Biochemist: What are the two sequences?

Structural biologist: The target is an aspartate kinase from Bacillota, possibly just one domain: MKISQTVSITEDVTLITLSDSPADIHFISSIFDCIAEAKISVDMIAQSAPIGDRTSLSFTVSDDDMRKALDVVSSLRVSHPSLRPSISSGNVKVSVYSEQMRTQPGVASKVFSAAASSNVDIRLVTTSEVDISLLITKPEAETLSKAIESAFAE

The starting binder is an antibody Fv: VH: QVQLVQSGGEVKKPGASVKVSCKASGYDIHLKKVSWVRQAPGQGLEWMGWIMDILKRTKYAQKVQGRVSMTIDTHTSTANMELRSLRSDDTAVYYCAKLEFHSKRFGPVWTMDVWGQGTTVTVSS VL: DVVMTQSPLSLPVTLGQPASISCRSSQSLLDDDGDNLLSWFQQRPGQSPRRLIYKGSTRSSGVPDRFSGSGSGTDFTLKISRVEAEDVGVYYCMQSLQDSYTFGGGTKVEIK

The predicted pose of the binder on its target:
């Protein structure tokens, strides 16, 4: 079965993870309010299911915004010293777009099978009805892109 | 639920300084903008400035620029406004106000929603 | 700074009758999203101001529906459809388009 897809690459992506974050939605909402006020654009967002009143919150920004993001994160610890932030720059987002993903099962399976065969270390994943985005290290990006394109070839 | 409770009134001489405190409850004062507004006897409202502590940003009204300092003490959940080199025309009721965030496509906006009860400062020679 | 001009300065009204307060800005308060960054506040005698309207026409929670805001760009109106005794006070408009906020001069509403 033939599936039409587009693979795109976004370079210079900073991953920010706030471990041991309050899971309270009002706190999480306030974090993104502060990021918006700082004029930082957010791309990928992921949150673990809470354990008790704590969670792990991850999001990505451009490397160009890394300094501003570090300042916000550092200031968050003033009122929430238990936060355990980590920041990793220079990552690559590989995005697979397919309209068939809306209606055909197995598109995600093909993407993750390609990632598995490429032996990449996925740092973050997000999905919508029509795309899957994988955050990986820069050296892995070409290998993964080729594997994904091969997986969708007839 | 959200409350802002201000310090008591003060009488000062010209040239002195005053510090007005505003204790917040029901939200994290570190993460929101707090604005200060004053009202001279029989006059309208005059905006003095705002502070957003998490971003370490302040904006002061031009009329008080250089004489005003706004700070947040996160530990006590207290906003402070200090006005130096007082003049008789600084006699006013001073209000703190919490700003409400509104997410928008072309940048966020803030509106004042909760006000403190006011603090009367009298400057007399 | 954006200059905010209110009229009238004093508005005596008969209980149960409508009231209308005008606010004009020296520049458009319409932002790129199409929202008017204009708020209305009520200050009853001896009390702190209370927000009635924000974004030009959005009523704050707990504000009676007899209060409505209208207008766009540079010309705005606060209407009270039927004035009640508790509506006595001074009403202020405020712009928040700029980082430096400015208030109008106020309109005193009183029952004649």
């Amino acid at each position: 079965m033939k599936i039409s897809q587009t693979v795109s690459i976004t370079e210079d992506v900073t991953l920010i993870t706030l471990s041991d974050s309050p899971a309270d939605i009002h706190f999480i909402s306030s974090i993104f309010d502060c990021i918006a006020e700082a004029k930082i654009s957010v791309d990928m967002i992921a949150q673990s299911a809470p354990i008790g009143d704590r969670t792990s919150l991850s999001f990505t920004v451009s490397d160009d915004d890394m300094r501003k993001a570090l300042d916000v994160v550092s200031s968050l610890r003033v009122s929430h010293p238990s936060l355990r932030p980590s920041i990793s720059s220079g990552n690559v987002k590989v995005s697979v777009y397919s309209e068939q993903m809306r209606t055909q099962p197995g598109v995600a399976s093909k993407v993750f099978s390609a990632a598995a065969s490429s032996n990449v270390d996925i740092r973050l994943v997000t999905t919508s009805e029509v795309d899957i985005s994988l955050l990986i290290t820069k050296p892995e990006a070409e290998t993964l892109s080729k594997a994904i394109e091969s997986a969708f070839a007839e | 639920q959200v409350q802002l409770v201000q310090s008591g009134g003060e009488v000062k001489k010209p040239g002195a300084s005053v510090k007005v405190s505003c204790k917040a409850s029901g939200y994290d004062i570190h993460l929101k903008k707090v604005s200060w507004v004053r009202q001279a006897p029989g006059q309208g409202l005059e905006w003095m400035g705002w502070i957003m502590d998490i971003l370490k940003r302040t904006k002061y009204a031009q009329k008080v620029q250089g004489r005003v300092s706004m700070t947040i003490d996160t530990h006590t959940s207290t906003a402070n406004m200090e006005l130096r080199s007082l003049r008789s025309d600084d006699t006013a009721v001073y209000y703190c106000a919490k700003l409400e965030f509104h997410s928008k496509r072309f940048g966020p906006v803030w509106t004042m929603d909760v006000w403190g009860q006011g603090t009367t400062v009298t400057v007399s020679s | 700074d954006v200059v905010m001009t209110q009229s009238p300065l004093s508005l005596p009204v008969t209980l149960g009758q409508p009231a209308s307060i005008s606010c004009r800005s020296s520049q458009s308060l319409l932002d790129d999203d199409g929202d008017n960054l204009l708020s209305w506040f009520q200050q009853r005698p001896g009390q702190s101001p209370r927000r009635l309207i924000y974004k030009g026409s959005t009523r704050s929670s707990g504000v009676p529906d007899r209060f409505s805001g209208s207008g766009s760009g540079t010309d705005f109106t606060l209407k009270i459809s039927r004035v009640e005794a508790e509506d006595v006070g001074v009403y202020y408009c405020m712009q928040s388009l700029q980082d430096s906020y400015t208030f109008g001069g106020g309109t005193k509403v009183e029952i004649k």

Numbering runs sequentially along each chain. All structures and binding outcomes here come from computation, not measurement.

Biochemist: What does the site look like?

Structural biologist: It is mostly helical. The target's Phe27, Cys34 and Leu76 offer a hydrophobic patch, contacted by heavy-chain Leu31 in CDR-H1 and Ile54 in CDR-H2. The target's Asp33 and Glu37 form an acidic edge, pairing with heavy-chain Lys32, Lys33 and Arg57. Heavy-chain His30 hydrogen-bonds to the target's Ser75.

Biochemist: With heavy-chain Met52 to Ile, Ile54 to Val, Leu55 to Val and Phe101 to Gly, does the binder attach better?

Structural biologist: No, it is predicted to attach far less well. The three CDR-H2 residues originally cover the target's Cys34, Glu37, Ala38, Ser75 and Leu76, while heavy-chain Phe101 in CDR-H3 rests on Asp33 and Ala36. The variant has no reliable placement. Trimming so much together may remove too much contact surface.

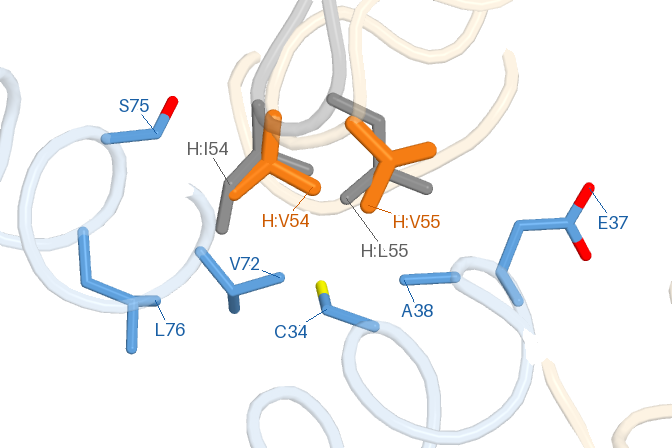
Heavy-chain Ile54 to Val and Leu55 to Val near the target's Cys34, Glu37 and Leu76, with old side chains gray, new ones orange and target residues blue. In every panel, a dashed line is a polar contact in that particular model; the text follows the consensus of the predictions, so the two can differ.

Biochemist: Do heavy-chain Asp28 to Leu, Leu55 to Met, Phe101 to Leu and Pro108 to Leu improve binding?

Structural biologist: No, they make predicted binding much worse, leaving the orientation uncertain. Heavy-chain Asp28 and Pro108 only graze the target beforehand, whereas Leu55 and Phe101 lie against its helix. Extra hydrophobic side chains offer little unless they fit, though no single replacement can be blamed.

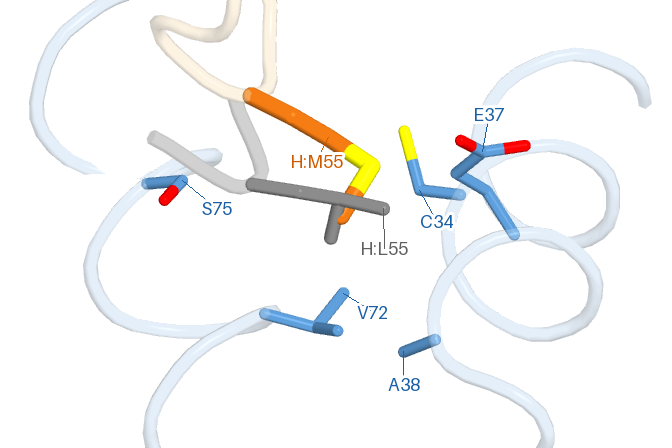
Heavy-chain Leu55 to Met near the target's Glu37 and Ala38.

Biochemist: Does the variant with heavy-chain Leu31 to Met and Phe101 to Gly bind more tightly than the parent sequence?

Structural biologist: Yes, more tightly in the model, and it becomes the parent sequence. Heavy-chain Met31 keeps leucine's contacts with the target's Phe27, Ser30 and Cys34 and adds Ile31 and Leu76. Its longer, flexible chain plausibly fills the patch better.

Glycine gives up the ring's packing, but heavy-chain Ser103 now hydrogen-bonds to the target's Asp33 and Pro108 settles against Glu37. Heavy-chain Lys32 loses its salt bridge to Asp33. The two replacements' contributions cannot be separated.

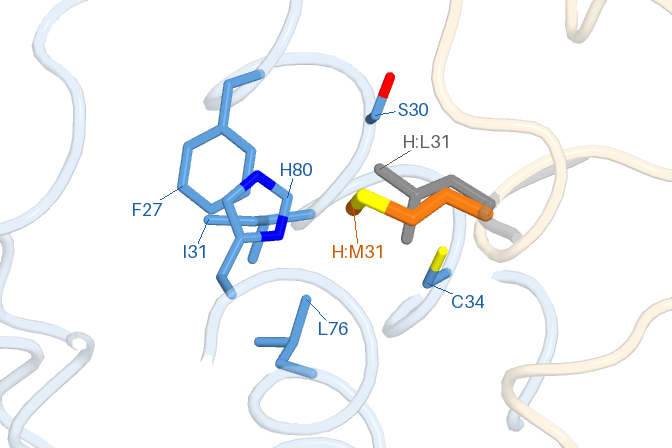
Heavy-chain Leu31 to Met among the target's Phe27, Ile31, Cys34 and Leu76.

Biochemist: Would you expect heavy-chain Met31 to Gln and Pro108 to His to help engagement?

Structural biologist: No, they should hinder it severely, and no convincing complex emerges. Glutamine is about methionine's length but would bring a polar amide to the hydrophobic patch. Histidine removes a rigid proline lying against the target's Asp33, Ala36 and Glu37. Either could be costly.

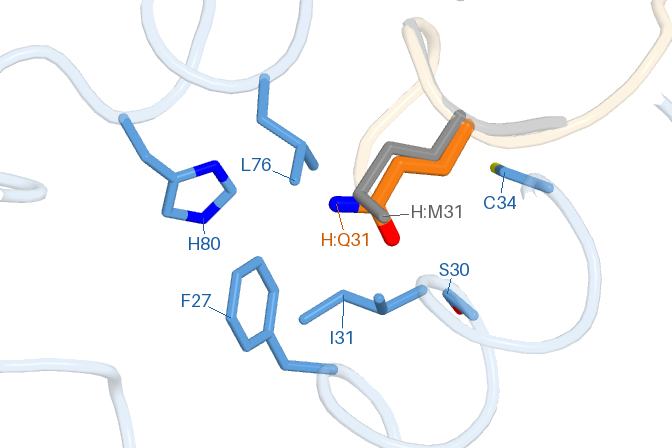
Heavy-chain Met31 to Gln near the target's Phe27 and Leu76, with the variant overlaid on the parent's pose.

Biochemist: Would heavy-chain Leu55 to Ile with Gly107 to Ala bind less well than the parent sequence?

Structural biologist: Yes, far less well by prediction. Isoleucine still meets the target's Glu37 and Ala38, while alanine loses glycine's faint contact with Ala36. Heavy-chain His30 slips off the target's Val78, and framework Thr74 off Val78 and Ser79. Light-chain Asp99 also comes near the target's Glu37, putting like charges together. A subtle shift may be responsible, although new contacts form too and the size of the loss is hard to explain.

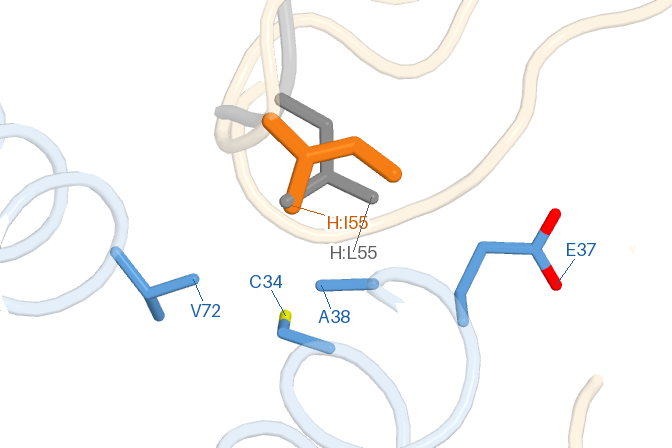
Heavy-chain Leu55 to Ile beside the target's Glu37 and Ala38.

Biochemist: With heavy-chain Asp28 to Trp and Ser103 to Tyr, is binding tighter?

Structural biologist: No, computed binding is much weaker, with no dependable pose. In the parent sequence these small residues hydrogen-bond to the target's Ser79 and Asp33, respectively. Bulky rings probably cannot reproduce that geometry.

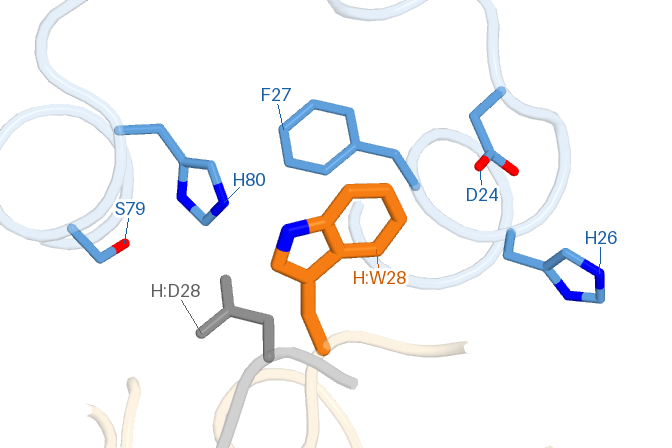
Heavy-chain Asp28 to Trp near the target's Phe27, Ser79 and His80.

Biochemist: After heavy-chain Met31 to Leu, Arg57 to Lys, Gly101 to Lys and Pro108 to Ser, does it attach better?

Structural biologist: No, modelled attachment is far poorer. Heavy-chain Lys101 gains a salt bridge to the target's Asp33, but leucine no longer reaches Ile31 or Leu76, and serine loses proline's packing. Heavy-chain Lys57 only brushes the target's Glu37, where arginine makes both a salt bridge and a backbone hydrogen bond. Preserving a charge does not necessarily preserve its interactions.

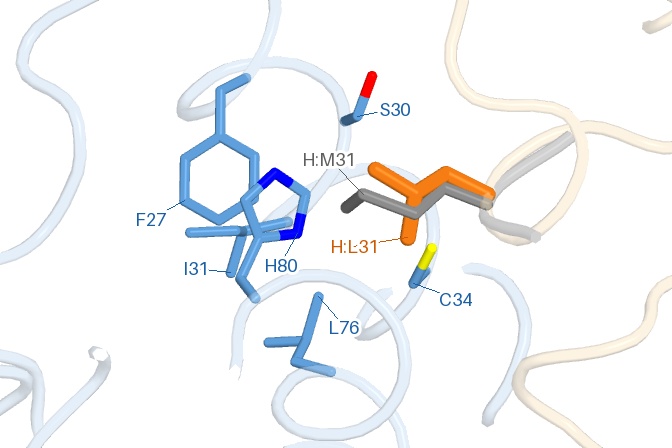
Heavy-chain Met31 to Leu near the target's Phe27, Ile31, Cys34 and Leu76.

Biochemist: Do heavy-chain Met31 to Thr, Met52 to Arg, Ile54 to Thr and Leu55 to Pro improve binding?

Structural biologist: No, predicted binding falls sharply and the binder's position is unresolved. All four original residues pack against the target, around Cys34 and Glu37. The threonines are smaller and more polar, and proline may distort CDR-H2, probably outweighing any attraction between arginine and the acidic edge.

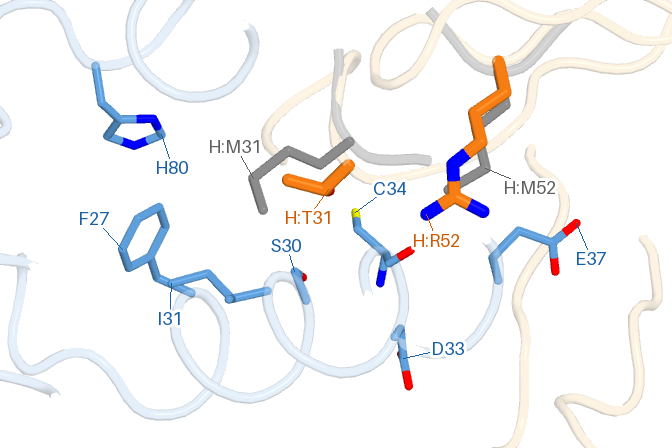
Heavy-chain Met31 to Thr and Met52 to Arg near the target's Cys34 and Glu37, overlaid on the parent's pose.

Biochemist: Does the variant with heavy-chain Ile54 to Gln and Gly107 to Asn bind more tightly?

Structural biologist: No, much less tightly in the prediction, without a trustworthy pose. Heavy-chain Ile54 sits against the target's Cys34, Ser75 and Leu76, where an amide may be poorly accommodated. Replacing glycine, which only skims the target's Ala36, could also restrict the CDR-H3 backbone.

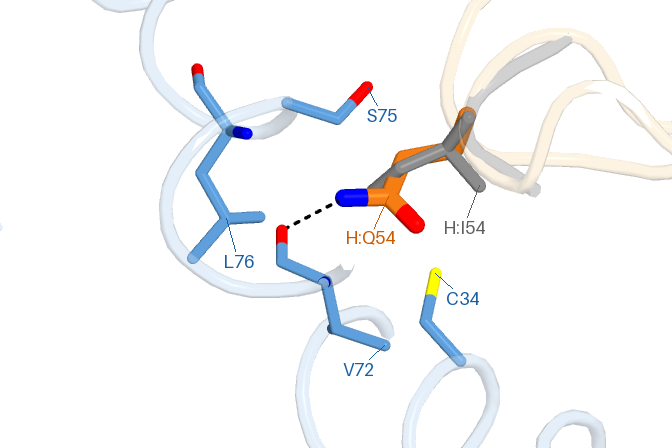
Heavy-chain Ile54 to Gln near the target's Cys34, Ser75 and Leu76.

Biochemist: Would you expect heavy-chain Ile54 to Val, Gly101 to Arg, Arg105 to Phe and Trp110 to Tyr to help engagement?

Structural biologist: Yes, they should help, and all four pass into the new parent sequence. Where glycine hardly reaches the target's Asp33, heavy-chain Arg101 forms salt bridges with both Asp33 and Glu37. Its broad guanidinium group suits neighboring carboxylates, making it a plausible contributor, though it is not tested alone.

Valine loses the target's Leu76 but retains Cys34 and the backbone hydrogen bond to Ser75. Tyrosine preserves tryptophan's packing and hydrogen bond with Glu37. Neither residue at heavy-chain position 105 makes lasting contact. The gain comes despite heavy-chain Ser103 losing its hydrogen bond and Pro108 losing packing.

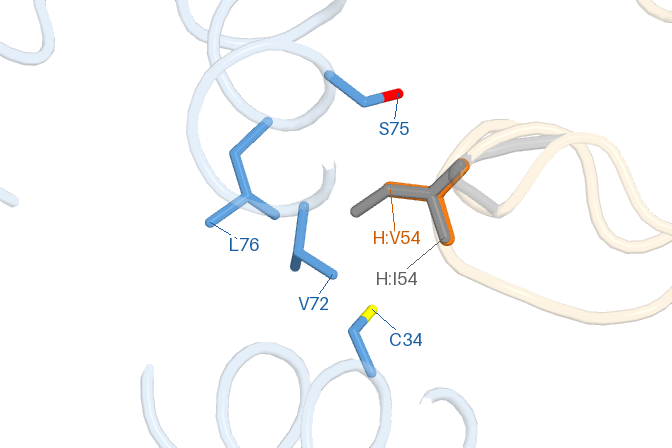
Heavy-chain Ile54 to Val near the target's Cys34, Ser75 and Leu76.

Biochemist: Would heavy-chain Met31 to Phe, Met52 to Leu, Arg57 to Glu and Arg101 to His bind less well?

Structural biologist: Yes, far less well as modelled, with no clear binding mode. Both arginines pair with the target's Glu37. Glutamate would repel it, and histidine is shorter and mostly neutral. Exchanging flexible methionines for a ring and a branched chain may also disturb packing.

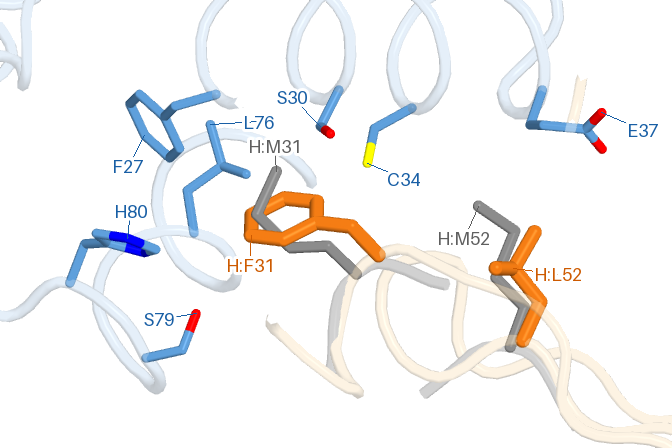
Heavy-chain Met31 to Phe and Met52 to Leu near the target's Phe27, Cys34 and Glu37, overlaid on the parent's pose.

Biochemist: With heavy-chain Val54 to Phe and Leu55 to Met, is binding tighter?

Structural biologist: No, it is predicted to be much weaker, and the placement is unreliable. The original pair fits against the target's Cys34, Ser75, Glu37 and Ala38. Both replacements remain hydrophobic, so shape is the likelier problem, perhaps crowding by the ring.

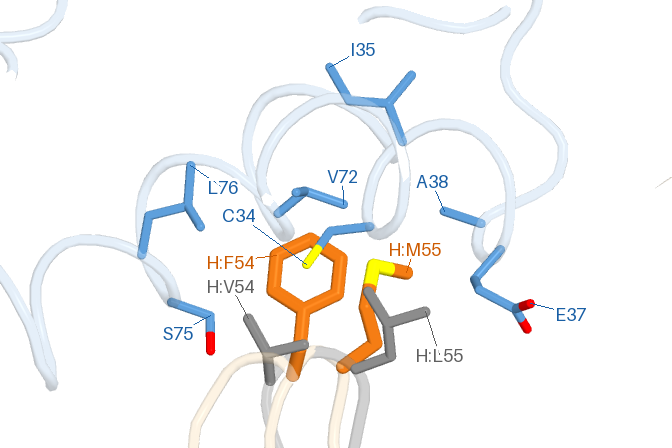
Heavy-chain Val54 to Phe and Leu55 to Met near the target's Cys34, Ala38 and Ser75, overlaid on the parent's pose.

Biochemist: After heavy-chain Met31 to Glu and Arg101 to Lys, does it attach better?

Structural biologist: No, computed attachment is far worse, and the pose changes. Heavy-chain Glu31 hydrogen-bonds to the target's His26 instead of occupying methionine's patch, consistent with the cost of burying a charge. Lysine keeps the salt bridge to the target's Asp33 but not the one to Glu37.

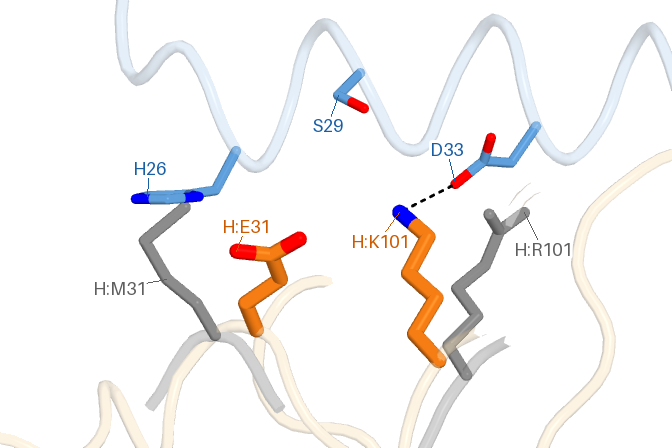
Heavy-chain Met31 to Glu and Arg101 to Lys near the target's His26 and Asp33, with the parent overlaid on the new pose.

Biochemist: Do heavy-chain Asp28 to Leu, Val54 to Met, Arg101 to Asn and Pro108 to Arg improve binding?

Structural biologist: No, they greatly worsen predicted binding, leaving no credible pose. Leucine cannot keep aspartate's hydrogen bond to the target's Ser79, asparagine cannot form arginine's salt bridges, and methionine may overfill valine's space by Cys34. An arginine at heavy-chain position 108, previously just grazing the target's Glu37, does not make up the difference.

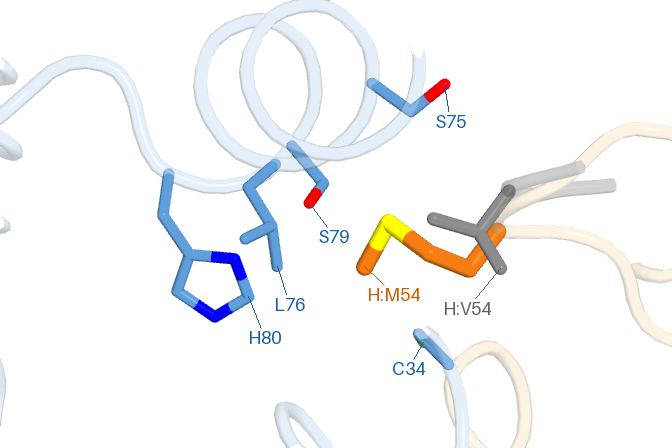
Heavy-chain Val54 to Met near the target's Cys34, Ser75 and Leu76.

Biochemist: Does the variant with heavy-chain His30 to Ser and Lys32 to Leu bind more tightly?

Structural biologist: No, far less tightly in the model, and its orientation is doubtful. Heavy-chain His30 hydrogen-bonds to the side chain and backbone of the target's Ser75 while resting on Val78 and Ser79. Serine is probably too short for that. Leucine also cannot supply lysine's hydrogen bond to the target's Ser30.

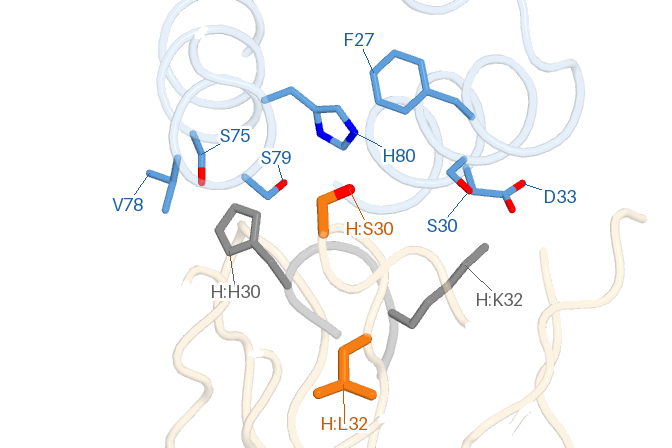
Heavy-chain His30 to Ser and Lys32 to Leu near the target's Ser30, Ser75 and Val78, overlaid on the parent's pose.

Biochemist: Would you expect heavy-chain His30 to Ser, Lys32 to His, Met52 to Tyr and Leu55 to Trp to help engagement?

Structural biologist: No, they should hinder it greatly, with no well-defined complex. The CDR-H1 replacements put the hydrogen bonds to the target's Ser75 and Ser30 at risk. In CDR-H2, large rings may crowd Glu37 and Ala38, where methionine and leucine already fit.

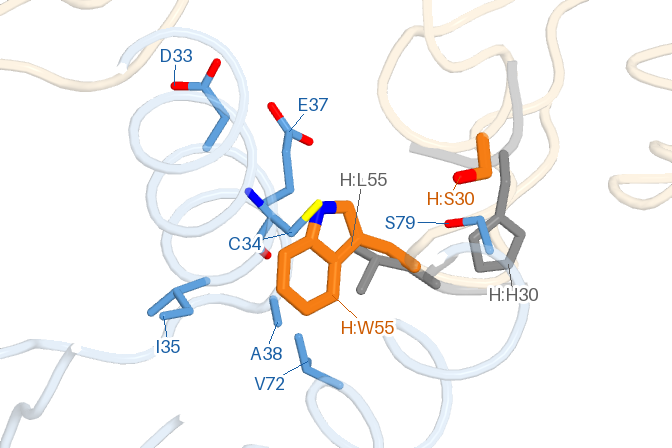
Heavy-chain Leu55 to Trp and His30 to Ser near the target's Glu37, Ala38 and Ser79, overlaid on the parent's pose.

Biochemist: Would heavy-chain His30 to Asn, Val54 to Thr, Arg101 to Lys and Ser103 to Asn bind less well?

Structural biologist: Yes, much less well by prediction, and no pose is secure. These look conservative, but asparagine lacks histidine's ring for packing on the target's Val78, threonine brings a hydroxyl toward Cys34, and lysine may not span Asp33 and Glu37. Heavy-chain Ser103 has little contact to lose. Small mismatches may be accumulating.

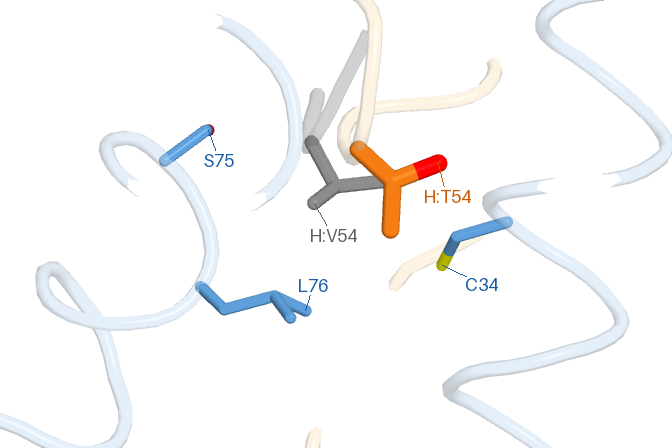
Heavy-chain Val54 to Thr near the target's Cys34, Ser75 and Leu76, overlaid on the parent's pose.

Biochemist: Which design comes out best overall?

Structural biologist: The one carrying heavy-chain Leu31 to Met, Ile54 to Val, Phe101 to Arg, Arg105 to Phe and Trp110 to Tyr. It is predicted to bind far better than the start, with a confidently modelled interface: VH: QVQLVQSGGEVKKPGASVKVSCKASGYDIHMKKVSWVRQAPGQGLEWMGWIMDVLKRTKYAQKVQGRVSMTIDTHTSTANMELRSLRSDDTAVYYCAKLERHSKFFGPVYTMDVWGQGTTVTVSS VL: DVVMTQSPLSLPVTLGQPASISCRSSQSLLDDDGDNLLSWFQQRPGQSPRRLIYKGSTRSSGVPDRFSGSGSGTDFTLKISRVEAEDVGVYYCMQSLQDSYTFGGGTKVEIK

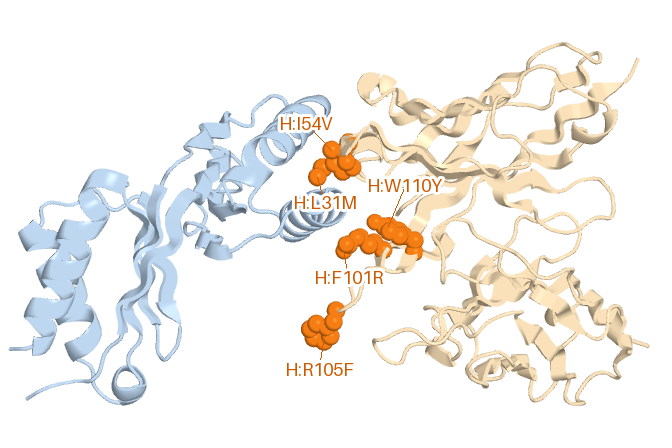
The whole final complex, with the target pale blue, the binder pale orange and side chains that differ from the start as orange spheres.

Biochemist: What does this target want from a binder?

Structural biologist: Since replacements always come in groups, individual preferences are inferences. For the target's hydrophobic patch, the predictions favor flexible methionine at heavy-chain position 31 and compact valine or isoleucine at 54. For its acidic edge, they favor heavy-chain Arg57, Arg101 and Lys33, supported by Met52, Leu55 and a hydrogen-bonding aromatic at 110. Heavy-chain His30, Asp28 and Lys32 provide hydrogen bonds to the target's Ser75, Ser79 and Ser30, while Thr74 rests on Val78 and Ser79.

The predictions argue against polar groups at heavy-chain positions 31 and 54, bulky rings in CDR-H2, lysine in place of the interface arginines, shortening His30, and negative charge near the target's Glu37.